A nanobody against an archaeal SprT-like domain-containing protein

The site on this archaeal SprT-like domain-containing protein posed a mixed chemical problem. Its helices presented greasy side chains among charged and polar ones, with a loop glycine alongside, so a binder had to cover hydrophobic surface without stranding groups that need hydrogen bonds. Every structure and binding effect described here was computed rather than measured.

Target sequence: MRDNNWLESTFETIYEKLIPEIERENEITIRFGKFWKNKFGQISLQKDGSSQILINSFFRNKEIPEYIIHTTIAHELIHYMHGFQSPREQQFRYPHQGNIVNKELKKRGFGQLLELEKNWVRTIWWPTHKSLSSQRKSHMLFTD

Starting nanobody: EVQLVESGGGLVQAGGSLRLSCVASGITISNSVMAWYRQPPGNERDWVATIFLDLAYYADSVKGRFTVSRDNAKNTLYLQMNSLEPEDTATYYCWDDDNQIWGQGTLVTVSS

This is the structural model for those sequences.
């Protein structure tokens, strides 16, 4: 199982590859969050002024390819750069208008990884999520 | 002229190793997203590995057996293939995602 220490190290690697020129204007934190069916991650500006990235806790399972976690982190960091959930000046009216996240990711070298993610979601994610959800429910039944 | 030229393919017995090379000319690949794909006989082209700066990603079928690397001084992408299986038989292609260019391919045949 992947843990938050692995995730924090991975976040730093992706930050350096994706947006090395962007100064952090606040603290950015990352951890595994909830078990989501339709959501891979999120970024939220917190009351203490930090920005928090949460990654789907199903992704703790090493069955989930690392590139899925990398593209998820990258997606949230583009939101941060564009000024969403961030102290940075907001560059766009809406965070997903005009495919701006994917356009930026492609410019920054994540285009091929986005295609891999798209294929994985279409062909693998739903069976994988169903299997992992059954394992979690069975564990909770027996371990209390 | 801009091109990618693969080499190093051939016939090898199962359990063996090969190192594929992809030499780029007319472009510099040092900062490109580079990948290896393979096309088994009669099948579609499948993703094998990607290198992005110092990050490497692998298809599940090759993870732990194949290693992608790059020599910037030689402008060359490599694929080290170990513990080869008959299912690895394919034409292997080099891909430069930044420039959207395919190489011509090199055939790898793994015999039982």
């Amino acid at each position: 199982m992947r843990d938050n220490n692995w995730l924090e190290s991975t976040f730093e690697t992706i930050y350096e590859k994706l947006i090395p020129e962007i100064e952090r204007e606040n603290e950015i934190t990352i951890r595994f969050g909830k078990f989501w069916k339709n959501k891979f991650g999120q970024i939220s500006l917190q009351k203490d002024g930090s920005s928090q990235i949460l990654i789907n806790s199903f992704f703790r399972n090493k069955e989930i390819p690392e590139y899925i976690i990398h593209t998820t982190i990258a997606h949230e960091l583009i939101h941060y750069m564009h000024g969403f959930q961030s102290p940075r000046e907001q560059q766009f009216r809406y965070p997903h208008q005009g495919n701006i996240v994917n356009k930026e990711l492609k410019k920054r070298g994540f285009g091929q990884l986005l295609e891999l993610e798209k294929n994985w979601v279409r062909t693998i994610w739903w069976p994988t999520h169903k299997s992992l959800s059954s394992q979690r429910k069975s564990h909770m039944l027996f371990t209390d | 002229e801009v091109q990618l030229v693969e080499s190093g393919g051939g016939l090898v017995q199962a359990g063996g190793s090969l190192r594929l090379s992809c030499v780029a000319s007319g472009i510099t690949i040092s900062n490109s997203v580079m990948a290896w794909y393979r096309q088994p006989p009669g099948n579609e082209r499948d993703w094998v590995a990607t290198i992005f700066l110092d990050l490497a990603y692998y298809a599940d079928s090759v993870k732990g057996r194949f290693t992608v690397s790059r020599d910037n001084a030689k402008n060359t992408l490599y694929l080290q293939m170990n513990s080869l299986e008959p299912e690895d038989t394919a034409t292997y292609y080099c891909w430069d995602d930044d420039n959207q260019i395919w190489g011509q391919g090199t055939l790898v045949t793994v015999s039982s």

Numbering ran sequentially along each chain, with no antibody scheme. In the starting model, the binder's CDR2 lay across target residues including K17, H70 and F110, while its Y37, T50 and D97 converged on target Q112. Each design added a mutation to the baseline, the best binder so far.

1. Here D54N, in CDR2, lowered predicted binding. Binder D54 had formed a salt bridge with target K17, and with the neutral amide the complex could not be modelled reliably. Losing the charge was a plausible cause, and aspartate stayed.

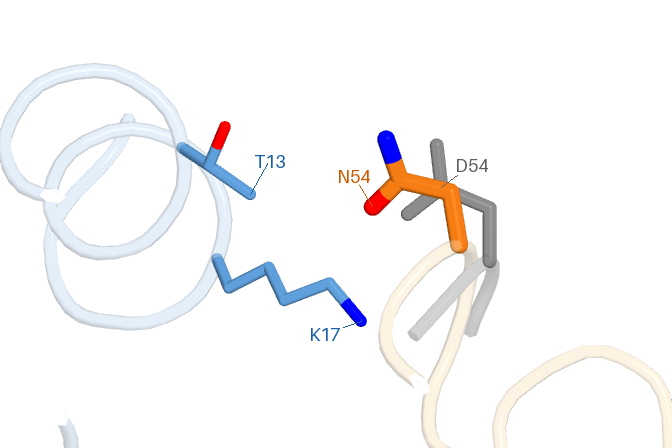
Close-up of D54N with target T13 and K17, showing the old side chain in gray, the new in orange and target residues in blue. In every panel, a dashed line is a polar contact in that particular model; only those that persist from model to model count as bonds in the text.

2. Carrying T50R in CDR2, the binder was predicted to be weaker than the baseline. Threonine had nestled against target Q112 and hydrogen-bonded to it. Arginine, perhaps too long for that space, gave no dependable model and was dropped.

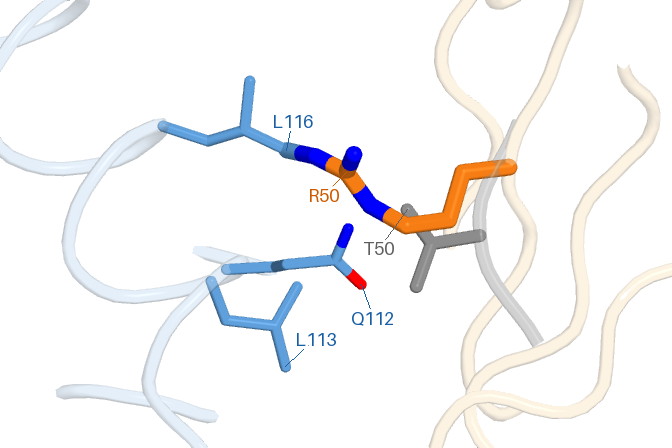
T50R with target Q112, L113 and L116.

3. When introduced into CDR1, V33T improved predicted binding. Valine had only grazed target G109 and Q112, whereas threonine hydrogen-bonded to the G109 backbone. It apparently supplied a polar partner with almost no change in shape, and this design became the baseline.

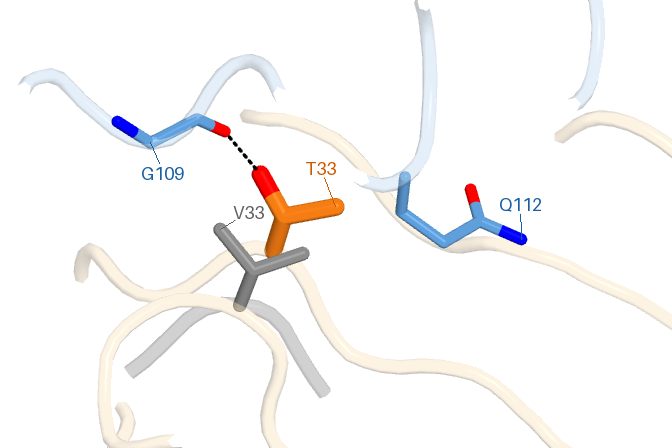
V33T with target G109 and Q112.

4. Here T50L lowered computed binding and was discarded. Leucine could not reproduce threonine's hydrogen bond to target Q112, and the binder's placement became uncertain. Added bulk and lost polarity may both have contributed.

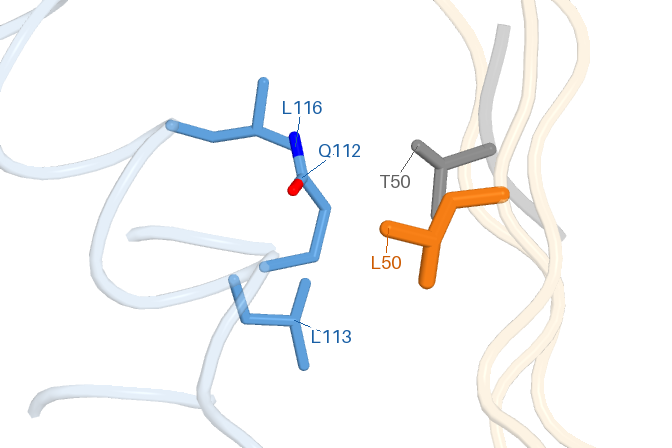
T50L with target Q112, L113 and L116.

5. With L55F in CDR2, the binder was expected to be stronger than the baseline. In the baseline, leucine had rested against target H70; phenylalanine kept that contact and also reached T13. The broad ring probably covered more helical surface, and it was retained.

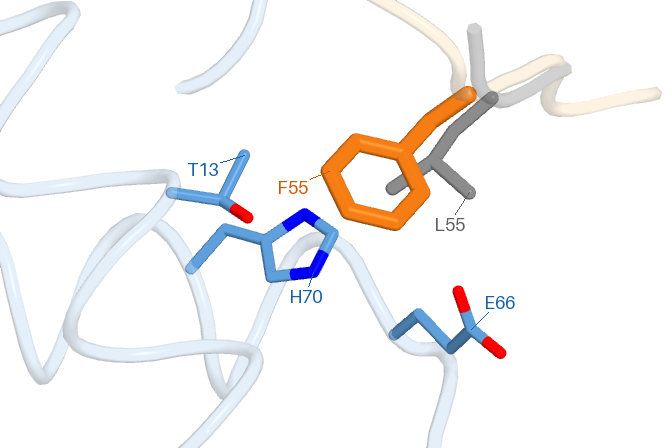
L55F with target T13, E66 and H70.

6. Introduced into CDR2, F52M greatly improved predicted binding and joined the baseline. Phenylalanine had contacted target I14, K17, F110 and L113. Methionine kept all but I14, which binder F55 picked up. A slimmer, non-aromatic side chain may have let the neighbouring residues settle more closely.

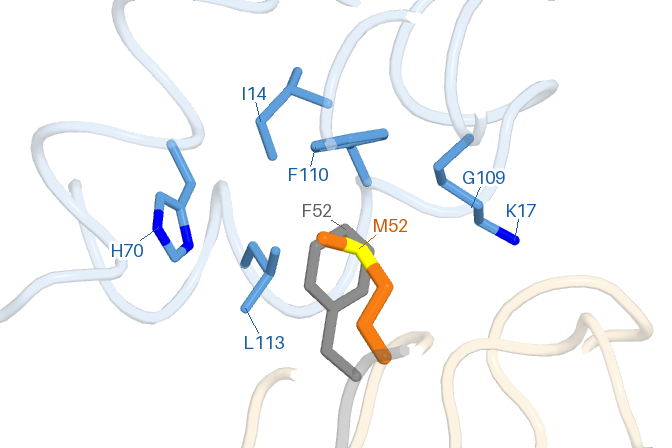
F52M with target I14, K17, F110 and L113.

7. Here T33I sharply lowered predicted binding, so threonine remained. Isoleucine had no hydroxyl for the target G109 backbone, and no reliable arrangement emerged. Since valine had been accommodated without that bond, the extra bulk probably mattered too.

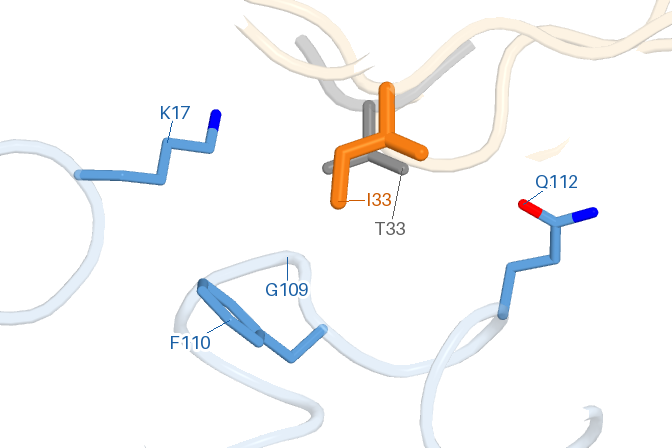
T33I with target K17, G109, F110 and Q112.

8. Carrying T50Q, the binder was predicted to be far weaker and was set aside. Glutamine bonded to the target G109 backbone instead of Q112. Binder T33 switched from G109 to K17, N31 lost its backbone bond to K17, and Y37 lost its bond to Q112, although W47 now touched that residue. Like arginine and leucine, glutamine seemed too large to preserve threonine's arrangement.

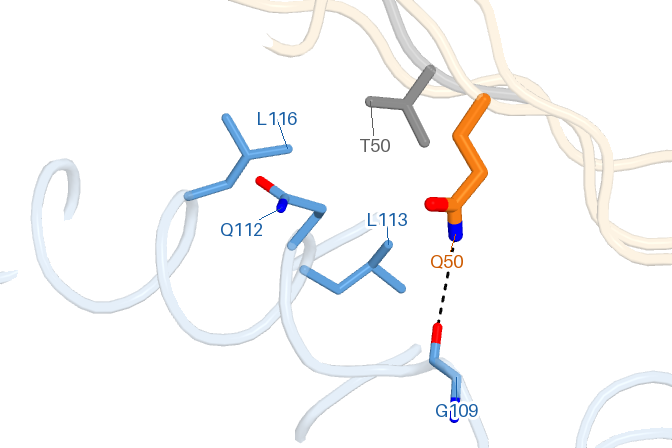
T50Q with target G109, Q112, L113 and L116.

9. When introduced into CDR1, N31G had essentially no effect on computed binding. Both residues hydrogen-bonded to target K17 through their own backbone, which likely made the side chain dispensable. The baseline kept asparagine.

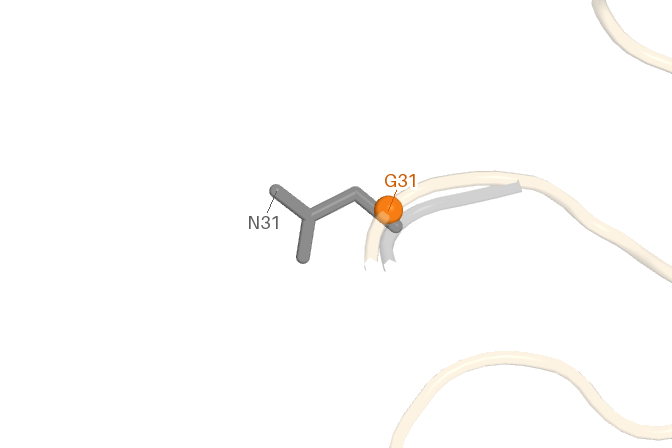
Close-up of N31G, with no target residue near enough to be drawn.

10. Here L53W, in CDR2, raised predicted binding and was carried forward. Leucine had touched target T13 and K17; tryptophan spread over I14, K17, L18 and F110, and framework residue W47 gained contact with Y67. Target K17 lost its hydrogen bond to binder N31, its contact with M52 and a salt bridge to D98. Covering the hydrophobic patch apparently outweighed those losses.

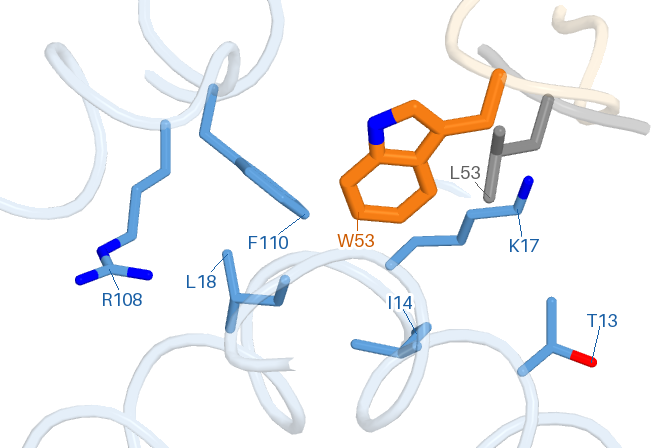
L53W with target T13, I14, K17, L18 and F110.

11. With F55W, the binder was expected to be about as strong as the baseline. Either ring lay against target T13, I14 and H70. Elsewhere, binder A35 gained contact with Q112 and Y57 lost E66. The larger ring seemed to add little, so phenylalanine stayed.

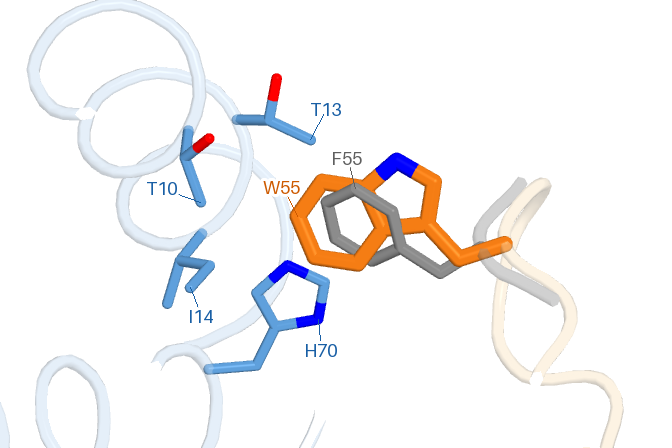
F55W with target T13, I14 and H70.

12. Placed in CDR3, D97E impaired predicted binding and was not kept. Aspartate had sat against target G111 and Q112, bonding to the Q112 backbone. Glutamate kept that bond and added one to the G111 backbone, but its packing shifted from Q112 to G109. The longer side chain may have fitted less snugly despite the extra bond.

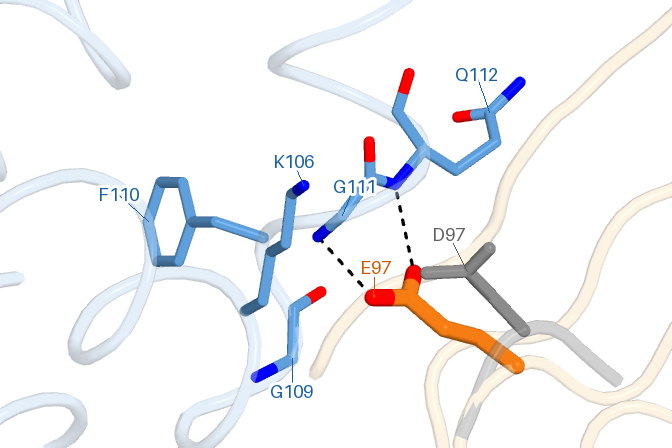
D97E with target G109, G111 and Q112.

13. Here M52L held computed binding roughly steady. Methionine had touched target F110 and L113, while leucine touched only F110. Either aliphatic side chain seemed adequate, and methionine remained.

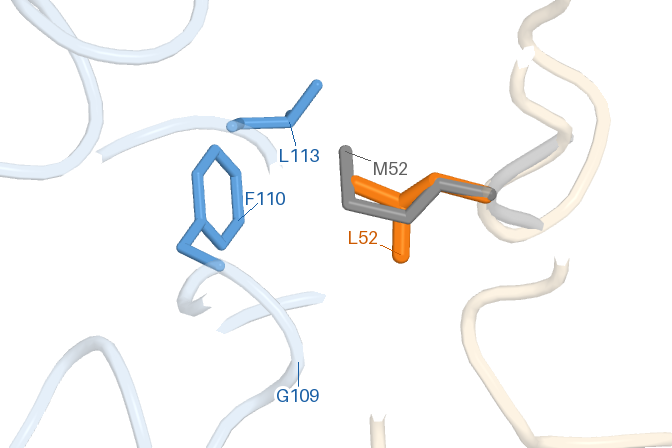
M52L with target F110 and L113.

14. Carrying D54W, the binder was predicted to be much weaker, and the baseline stood. By then aspartate had no persistent target contact. Tryptophan reached target T13, I14, K17, H70 and F110, but binder W53 lost I14 and L18, and F55 lost T13. New contacts from T33 to Q112 and F55 to E66 did not compensate. The ring probably displaced well-seated neighbours and, as with asparagine, the missing charge may have counted.

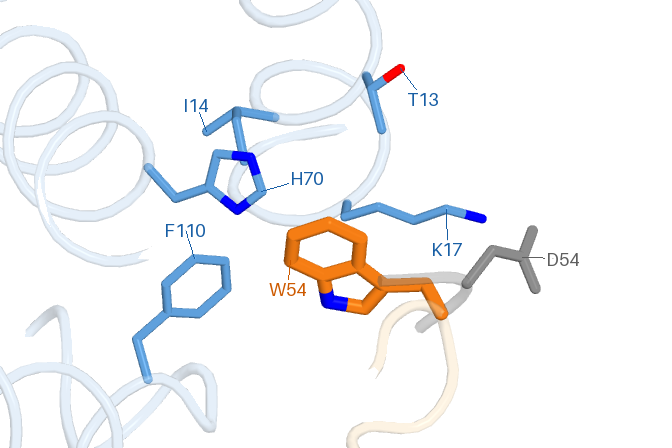
D54W with target T13, I14, K17, H70 and F110.

15. When introduced into CDR2, Y57F severely impaired predicted binding. Phenylalanine preserved tyrosine's packing against target E66, Y67, H70 and L113 but lost its hydrogen bond to H70. With only a hydroxyl removed, that bond was the likely explanation, and tyrosine stayed.

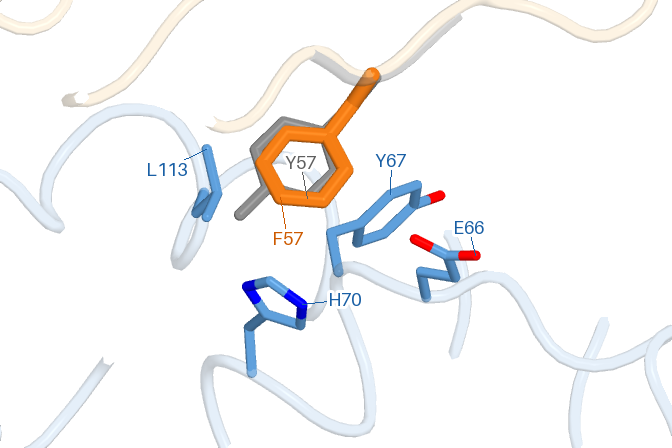
Y57F with target E66, Y67, H70 and L113.

16. Here D97Q greatly lowered predicted binding and was dropped. Glutamine bonded to the backbone of target G109, G111 and Q112 but, like glutamate, gave up aspartate's packing against Q112. Binder W95 moved against Q112, and W53 lost I14. The steeper fall than with glutamate suggested that charge mattered as well as length.

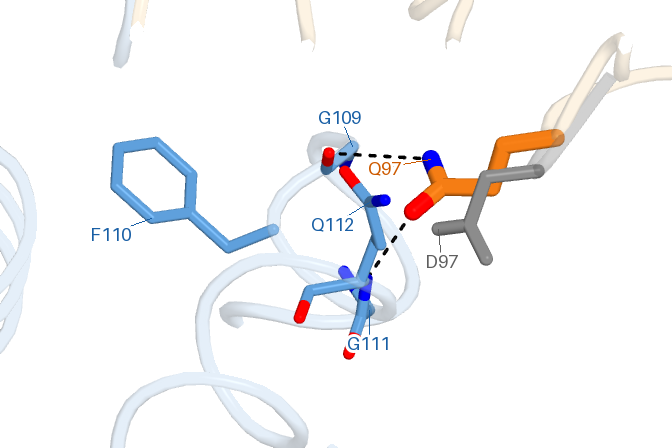
D97Q with target G109, G111 and Q112.

17. With D98Y in CDR3, the binder was expected to be much the same as the baseline. Aspartate had merely brushed target G109, and tyrosine found no lasting contact. The position seemed peripheral, and aspartate was kept.

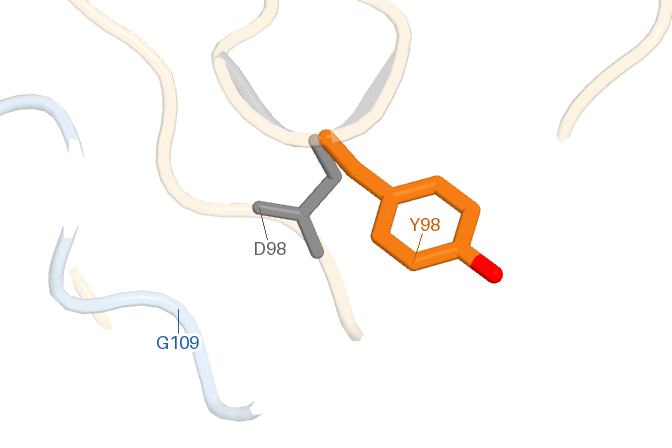
D98Y with target G109.

The best binder overall was design 10, carrying V33T+F52M+L53W+L55F. Its predicted binding was far better than that of the starting nanobody, and its interface was modelled with confidence.

Final sequence: EVQLVESGGGLVQAGGSLRLSCVASGITISNSTMAWYRQPPGNERDWVATIMWDFAYYADSVKGRFTVSRDNAKNTLYLQMNSLEPEDTATYYCWDDDNQIWGQGTLVTVSS

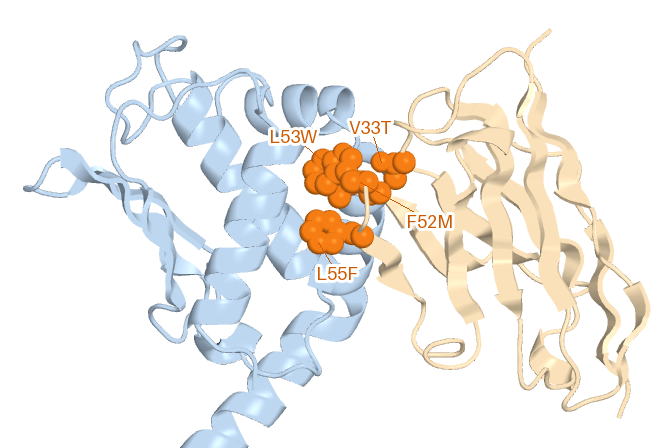
The final complex, with the target in pale blue, the binder in pale orange and side chains that differ from the start as orange spheres.

What did this target want? The predictions favored hydrophobic coverage from CDR2: methionine or leucine at binder position 52 against target F110, tryptophan at 53 across I14, K17, L18 and F110, and an aromatic ring at 55 over T13, I14 and H70. Framework W47, never varied, covered target Y67 and L116.

They also favored precisely sized polar groups: binder T33 for the target G109 backbone, T50 alongside the untested Y37 for Q112, a short, charged D97 for the Q112 backbone, and the Y57 hydroxyl for H70. Binder positions 31 and 98 tolerated the mutations tried. The changes to avoid, by these predictions, were larger side chains at 33, 50 or 97, loss of the hydroxyl at 57, and replacement of D54, even where a substitute offered more contacts of its own.